# Designing a minibinder for a Thermoprotei DUF2299 protein

A binder at this site must fit helices against β-strands and loops where nonpolar side chains lie among lysines, glutamates and polar backbone groups. It has to cover the greasy patches without leaving the polar groups short of partners. The target is a DUF2299 domain-containing protein from Thermoprotei, and the binder has 86 residues. All structures and binding verdicts here come from computation, not experiment.

Target sequence: MSIINVKYSYDELRRFIEEKIRSLRNELEFYESLLKMLERFGRVPERGEDRKFKEEVLALKDDEGNIVMTVTITPSRIKVVPLIKIDAEHELIKSYLTRFLDEKKSSSISRVSKYDIKLANGYVSEILIEGNFNEYFIIELEAALTYIINTISRS

Starting binder: MSKEEQAREIVEEIRDRLREIREEKGEVTDREIVKVISDLMPDLIEKEGDEYMAAAVPILNVVTSGKKSDEENYEAAIEALDEVLG

Modelled complex:
Amino acid sequence: MSIINVKYSYDELRRFIEEKIRSLRNELEFYESLLKMLERFGRVPERGEDRKFKEEVLALKDDEGNIVMTVTITPSRIKVVPLIKIDAEHELIKSYLTRFLDEKKSSSISRVSKYDIKLANGYVSEILIEGNFNEYFIIELEAALTYIINTISRS
Amino acid sequence: MSKEEQAREIVEEIRDRLREIREEKGEVTDREIVKVISDLMPDLIEKEGDEYMAAAVPILNVVTSGKKSDEENYEAAIEALDEVLG
């Protein structure tokens, strides 16, 4: 019997390390998505200078360049529409997206007042977000959605 | 009415809305194409219109590529919708 500390079997240590690697990879992917979002934000300068209160439409792409979501943005409403079937029971929808939106709803800075993830036939049909949004929330939302898209596309 | 027939009607509505915009304004912008398809996509999901949903992706890929004029994008969208409608 090993007396090196029976709390840490080889298999337990290996799984712990593997989970840490997975966690770091997920975190890296989130920041890479955020960086790509900042590049796109820099390519929409007209919103920062002579903003009209017009509806803006963004298209979110997967890693292959296919559009998988659209995001329609007004000052008080955001509508996210999947163009592919996204399982409503996927952990990224049930916990990650919900946690992200709940945190923004409770934040005085983000000014999210409510959201509704609508379903049809077990799939996400649209996500409605209401509030008084700033540019930083839009950037964060796009990054979160891009992370979800990229993770679901690899499954 | 079957869900297939309802899904087909939704695609016909997409095409009709794009044609109405063209008739009213003489042109259809890329943003209008994206908006019309996005507005009706939840209904396609509800009617289980998988083949029709799949047809929308190439339209939006072309429209958002920035490689073609608004008129070329409109014509391509109408052709794609006509093809899927048979």
């Amino acid at each position: 019997m090993s007396i090196i500390n029976v709390k840490y079997s080889y298999d337990e240590l290996r799984r712990f390390i593997e989970e840490k690697i997975r966690s770091l990879r997920n975190e890296l992917e989130f920041y890479e998505s955020l960086l790509k979002m900042l590049e796109r934000f820099g390519r929409v300068p007209e919103r920062g200078e002579d903003r009209k209160f017009k509806e803006e439409v963004l298209a979110l792409k997967d890693d292959e360049g296919n559009i998988v979501m659209t995001v329609t943005i007004t000052p008080s409403r955001i509508k996210v529409v999947p163009l592919i079937k996204i399982d409503a029971e996927h952990e990224l929808i049930k916990s990650y997206l919900t946690r992200f939106l709940d945190e923004k709803k409770s934040s005085s800075i983000s000014r999210v007042s409510k959201y509704d993830i609508k379903l049809a036939n077990g799939y996400v049909s649209e996500i409605l977000i209401e509030g008084n949004f700033n540019e930083y929330f839009i950037i964060e939302l796009e990054a979160a959605l891009t992370y979800i898209i990229n993770t679901i596309s690899r499954s | 009415m079957s869900k297939e027939e309802q899904a087909r009607e939704i695609v016909e509505e997409i095409r009709d809305r794009l044609r109405e915009i063209r008739e009213e304004k003489g042109e259809v912008t890329d943003r209008e194409i994206v908006k019309v398809i996005s507005d009706l996509m939840p209904d396609l999901i509800e009617k289980e219109g998988d083949e029709y949903m799949a047809a929308a992706v190439p339209i939006l890929n072309v429209v958002t590529s920035g490689k073609k004029s608004d008129e070329e994008n409109y014509e391509a969208a109408i052709e794609a919708l006509d093809e899927v409608l048979g």

The binder docks through helices 2 and 3. Each mutant is made from, and compared with, the working design, meaning the best one so far.

## Glu46→Met + Glu48→Asp

With Glu46→Met + Glu48→Asp, predicted affinity decreases sharply. Binder Glu46, in helix 2, rests on target Ala120 and makes a backbone hydrogen bond to target Asn121, which Glu48 touches from the following loop. The mutant has no reliable docked model, so the lost charge at 46 and the shorter reach at 48 cannot be told apart.

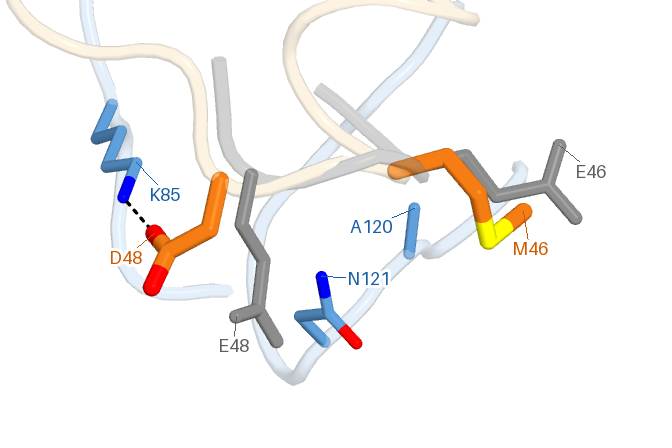
Glu46→Met + Glu48→Asp near target Lys85, Ala120 and Asn121, with old side chains gray, new ones orange and target residues blue. The close-ups each come from a single predicted structure, whose polar contacts are dashed; only those that persist from model to model count as bonds in the text.

## Val34→Ile + Met41→Phe

Val34→Ile + Met41→Phe is predicted to bind better and becomes the working design. Both swaps lie in helix 2. Ile34 keeps valine's contacts with target Val57 and Thr70, while Phe41 adds target Pro82 to methionine's partners, Val81 and Leu83. Larger hydrophobic groups plausibly cover these patches more fully, though neither swap is tested alone.

In helix 3, binder Leu60 gains target Ile67. Binder Thr64 leaves that residue to pack on target Ala59 and hydrogen-bond to target Lys61.

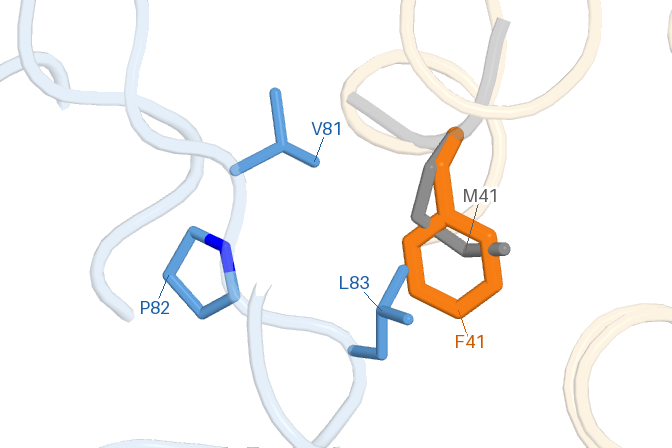
Met41→Phe beside target Val81, Pro82 and Leu83.

## Ile34→Arg + Pro42→Leu

The Ile34→Arg + Pro42→Leu mutant is predicted to bind far worse, and its placement is uncertain. Arginine brings a charge to the spot facing target Val57 and Thr70. Leucine replaces a compact ring that sits against target Val81, Ser125 and Glu126, and may also alter the shape of helix 2. Either could spoil the fit.

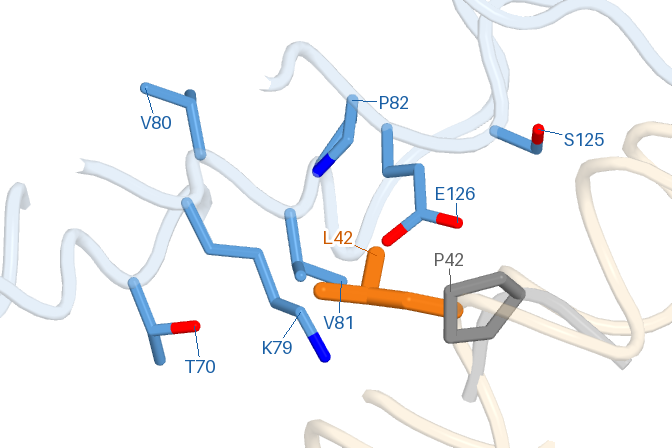
Pro42→Leu, overlaid on the earlier design's pose, near target Val81, Pro82, Ser125 and Glu126.

## Lys3→Ile + Asn61→Asp

After Lys3→Ile + Asn61→Asp, predicted affinity decreases steeply. Binder Lys3, in helix 1, only grazes target Asn121, and isoleucine makes no lasting contact. Binder Asn61, in helix 3, hydrogen-bonds to target Asn66 and the backbone of Ile67, whereas aspartate merely brushes that loop. The bond from binder Thr64 to target Lys61 also goes. Aspartate lacks asparagine's side-chain donor, which makes it the likelier cause.

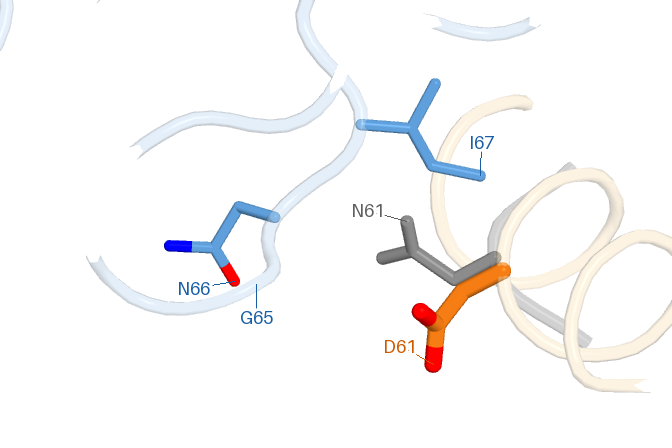
Asn61→Asp beside target Gly65, Asn66 and Ile67.

## Phe41→Tyr + Leu60→Lys + Thr64→Gln

Phe41→Tyr + Leu60→Lys + Thr64→Gln is predicted to bind worse. Tyr41 keeps the ring's packing and adds a hydrogen bond to the backbone of target Leu83. However, Lys60 loses leucine's contact with that residue, Gln64 gives up target Ala59 and Lys61, and binder Asn61 loses its bond to the target Ile67 backbone. Binder Ile59 and Val63 pick up some packing, but the losses along helix 3 appear to outweigh the gains.

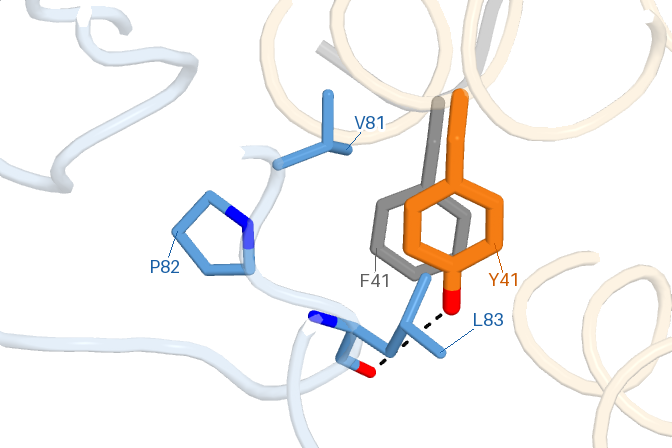
Phe41→Tyr beside target Val81, Pro82 and Leu83.

## Arg31→Leu + Glu46→Asp

Predicted affinity decreases with Arg31→Leu + Glu46→Asp. Binder Arg31, early in helix 2, packs on target Val57 and hydrogen-bonds to the backbone of target Glu55. Leucine preserves only the packing. Since Asp46 retains glutamate's contacts, the missing bond is the more visible explanation.

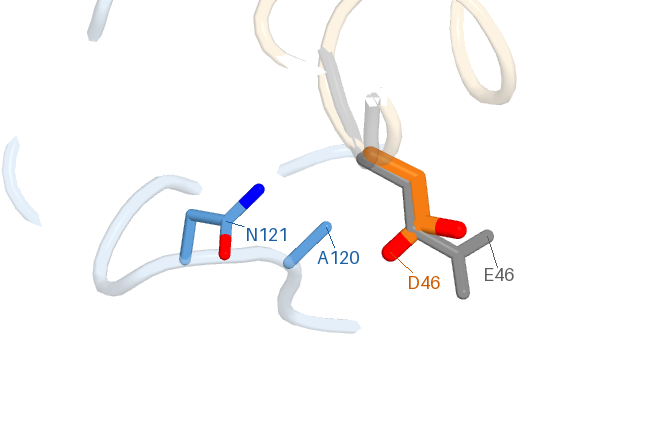
Glu46→Asp beside target Ala120 and Asn121.

## Asp39→Glu + Glu48→Tyr

Asp39→Glu + Glu48→Tyr brings a large decrease in predicted affinity, with no trustworthy pose. Binder Asp39, in helix 2, forms a salt bridge with target Lys79. Glutamate keeps the charge, but its extra length may misplace it. Alternatively, tyrosine may be too bulky beside target Asn121.

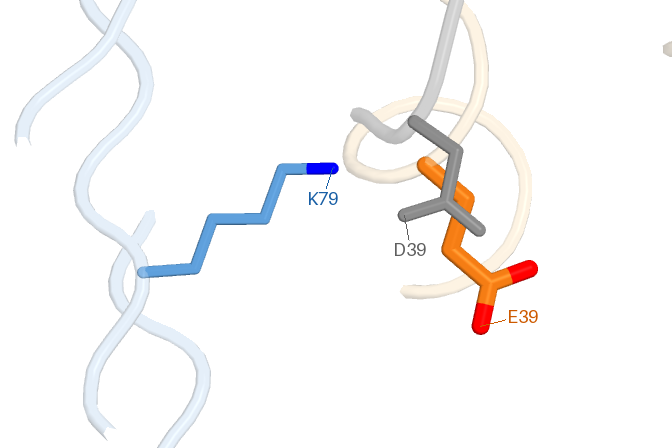
Asp39→Glu beside target Lys79.

## Lys35→Val + Asn61→Thr

Carrying Lys35→Val + Asn61→Thr, the design is predicted to bind worse. Binder Lys35, in helix 2, forms a salt bridge with target Glu55, which short, neutral valine cannot replace. Thr61 hardly reaches target Ile67 and loses asparagine's hydrogen bonds, and binder Thr64 again lets go of target Lys61. Both swaps remove polar links, so both may contribute.

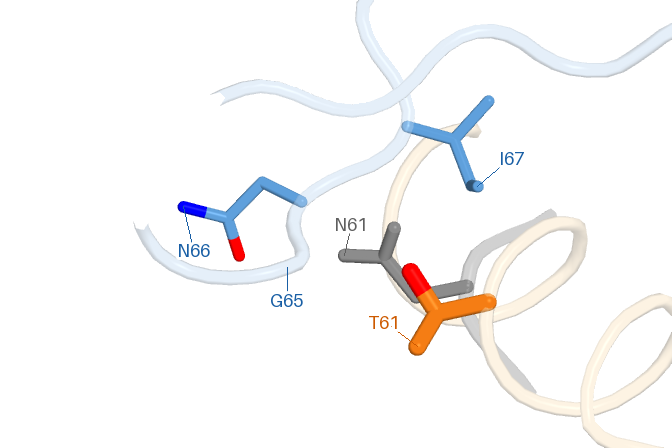
Asn61→Thr beside target Gly65, Asn66 and Ile67.

## Asp30→Ser + Glu48→Lys

Asp30→Ser + Glu48→Lys leaves predicted affinity essentially unchanged, and the working design stands. Binder position 30 has no steady target contact either way. Lys48 lies against target Asn121 as glutamate does, suggesting that this contact does not need a negative charge.

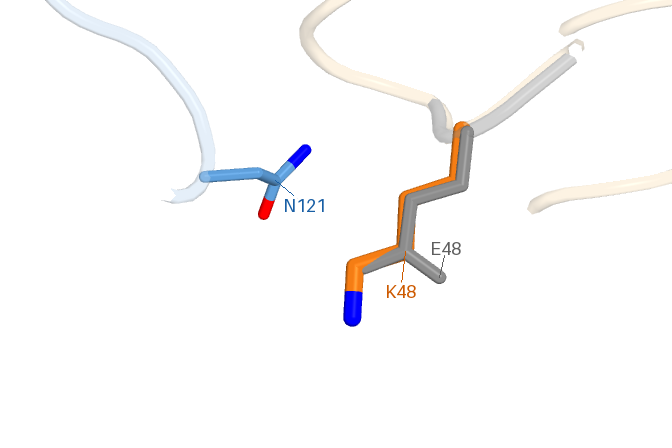
Glu48→Lys beside target Asn121.

## Arg31→Leu + Phe41→Leu + Glu46→Met

For Arg31→Leu + Phe41→Leu + Glu46→Met, predicted affinity decreases greatly and the docking becomes unreliable. The swaps remove the donor to the target Glu55 backbone, the ring over target Val81 to Leu83, and the acid beside target Ala120. The swaps at 31 and 46 each appear in earlier setbacks, so Leu41 cannot be singled out.

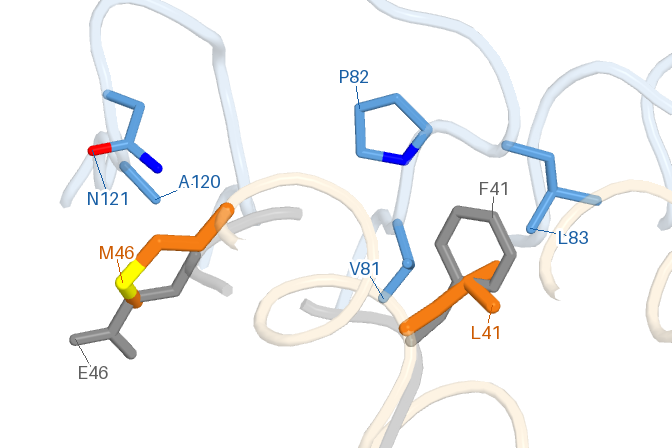
Phe41→Leu + Glu46→Met near target Val81, Pro82, Leu83, Ala120 and Asn121.

## Phe41→Arg + Glu46→Gln

Phe41→Arg + Glu46→Gln is predicted to bind much worse, without a dependable model of the complex. Arginine would place a charge on the nonpolar patch around target Val81 and Leu83, which is probably costly. Gln46 keeps glutamate's size but not its charge, and its share of the effect is unknown.

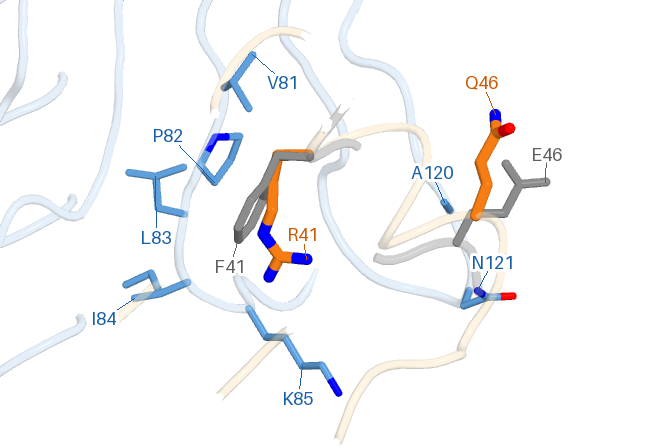
Phe41→Arg + Glu46→Gln near target Val81, Leu83, Lys85, Ala120 and Asn121.

## Asp70→Glu + Ala80→Gly

Predicted affinity increases with Asp70→Glu + Ala80→Gly, and both swaps are carried forward. These binder positions lie in helix 4 and make no steady target contact before or after, so the contacts do not explain the gain.

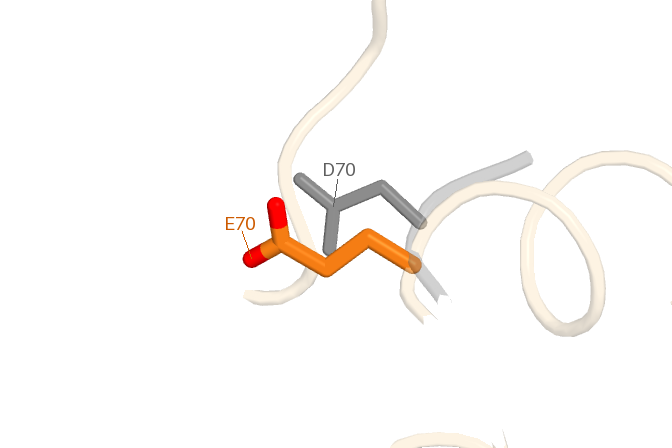
Asp70→Glu, with no target residue close enough to be drawn.

## Ile34→Tyr + Glu48→Gln + Asn61→Ala

The combination Ile34→Tyr + Glu48→Gln + Asn61→Ala is predicted to bind far worse, and no convincing pose emerges. Tyrosine may crowd target Val57 and Thr70, while alanine cannot make asparagine's side-chain bonds to the loop at target Asn66 and Ile67. Gln48 seems the mildest swap, given that lysine is tolerated there.

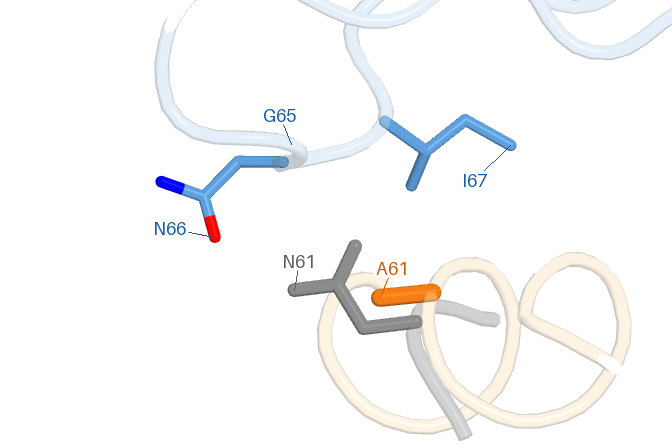
Asn61→Ala, overlaid on the earlier design's pose, beside target Gly65, Asn66 and Ile67.

## Ile45→Trp + Met53→Lys + Pro58→Gly

With Ile45→Trp + Met53→Lys + Pro58→Gly, predicted affinity increases, giving a new working design. Binder Ile45, late in helix 2, packs on target Ser125 and makes a backbone bond to target Asn121. Tryptophan keeps both, spreads across target Leu83, Ile84 and Lys85, and hydrogen-bonds to the backbone of target Pro82, presumably through its indole NH.

In helix 3, Lys53 drops methionine's contact with target Lys85, position 58 stays off the target, and Asn61 gains packing on target Ile67. Binder Pro42 loses target Ser125, while Glu46 and Glu48 lose their links to target Asn121. Trp45 is the most plausible source of the gain, although it is not isolated.

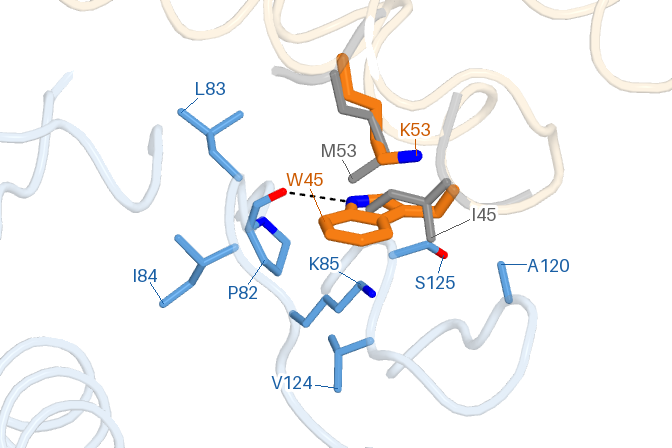
Ile45→Trp + Met53→Lys near target Pro82, Leu83, Ile84, Lys85 and Ser125.

## Trp45→Leu + Leu60→Phe

Trp45→Leu + Leu60→Phe causes a steep decrease in predicted affinity and leaves the pose in doubt. Leucine has neither the indole's broad face nor its donor for the target Pro82 backbone. Phenylalanine may also overfill the space between target Ile67 and Leu83.

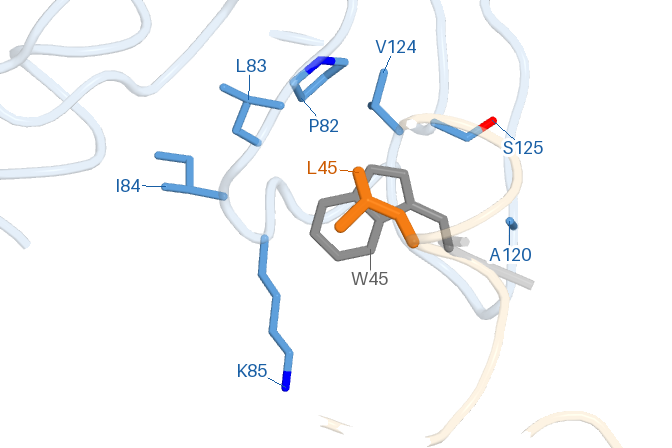
Trp45→Leu, overlaid on the earlier design's pose, near target Pro82, Leu83, Ile84, Lys85 and Ser125.

## What this target wants from a binder

The best design carries Val34→Ile + Met41→Phe + Ile45→Trp + Met53→Lys + Pro58→Gly + Asp70→Glu + Ala80→Gly. It is predicted to bind far better than the start, with a confidently modelled interface.

Final binder: MSKEEQAREIVEEIRDRLREIREEKGEVTDREIIKVISDLFPDLWEKEGDEYKAAAVGILNVVTSGKKSEEENYEAAIEGLDEVLG

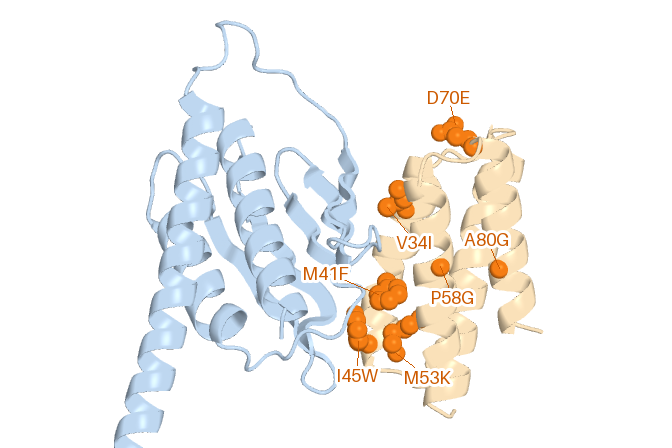
The final complex, with the target pale blue, the binder pale orange and side chains that differ from the start as orange spheres.

The predictions favor a hydrophobic face on binder helix 2. Ile34 covers target Val57 and Thr70, Phe41 and compact Pro42 meet target Val81, and Trp45 spans target Leu83 to Lys85 while bonding to the backbone. From helix 3, Leu60 bridges target Ile67 and Leu83.

They also favor matched polar partners. Binder Arg31 and Lys35 engage target Glu55, Ser38 bonds to target Thr70, and Asp39 pairs with target Lys79. Binder Asn61 holds the target Ile67 backbone, and Thr64 bonds to target Lys61.

Because every mutant combines swaps, the warnings are inferences. The predictions argue against charges at binder positions 34, 41 and 60, bulky rings at 34 and 60, and shrinking Trp45. Asn61 and Glu46 are best left alone, since every mutant that replaces either is predicted to bind worse.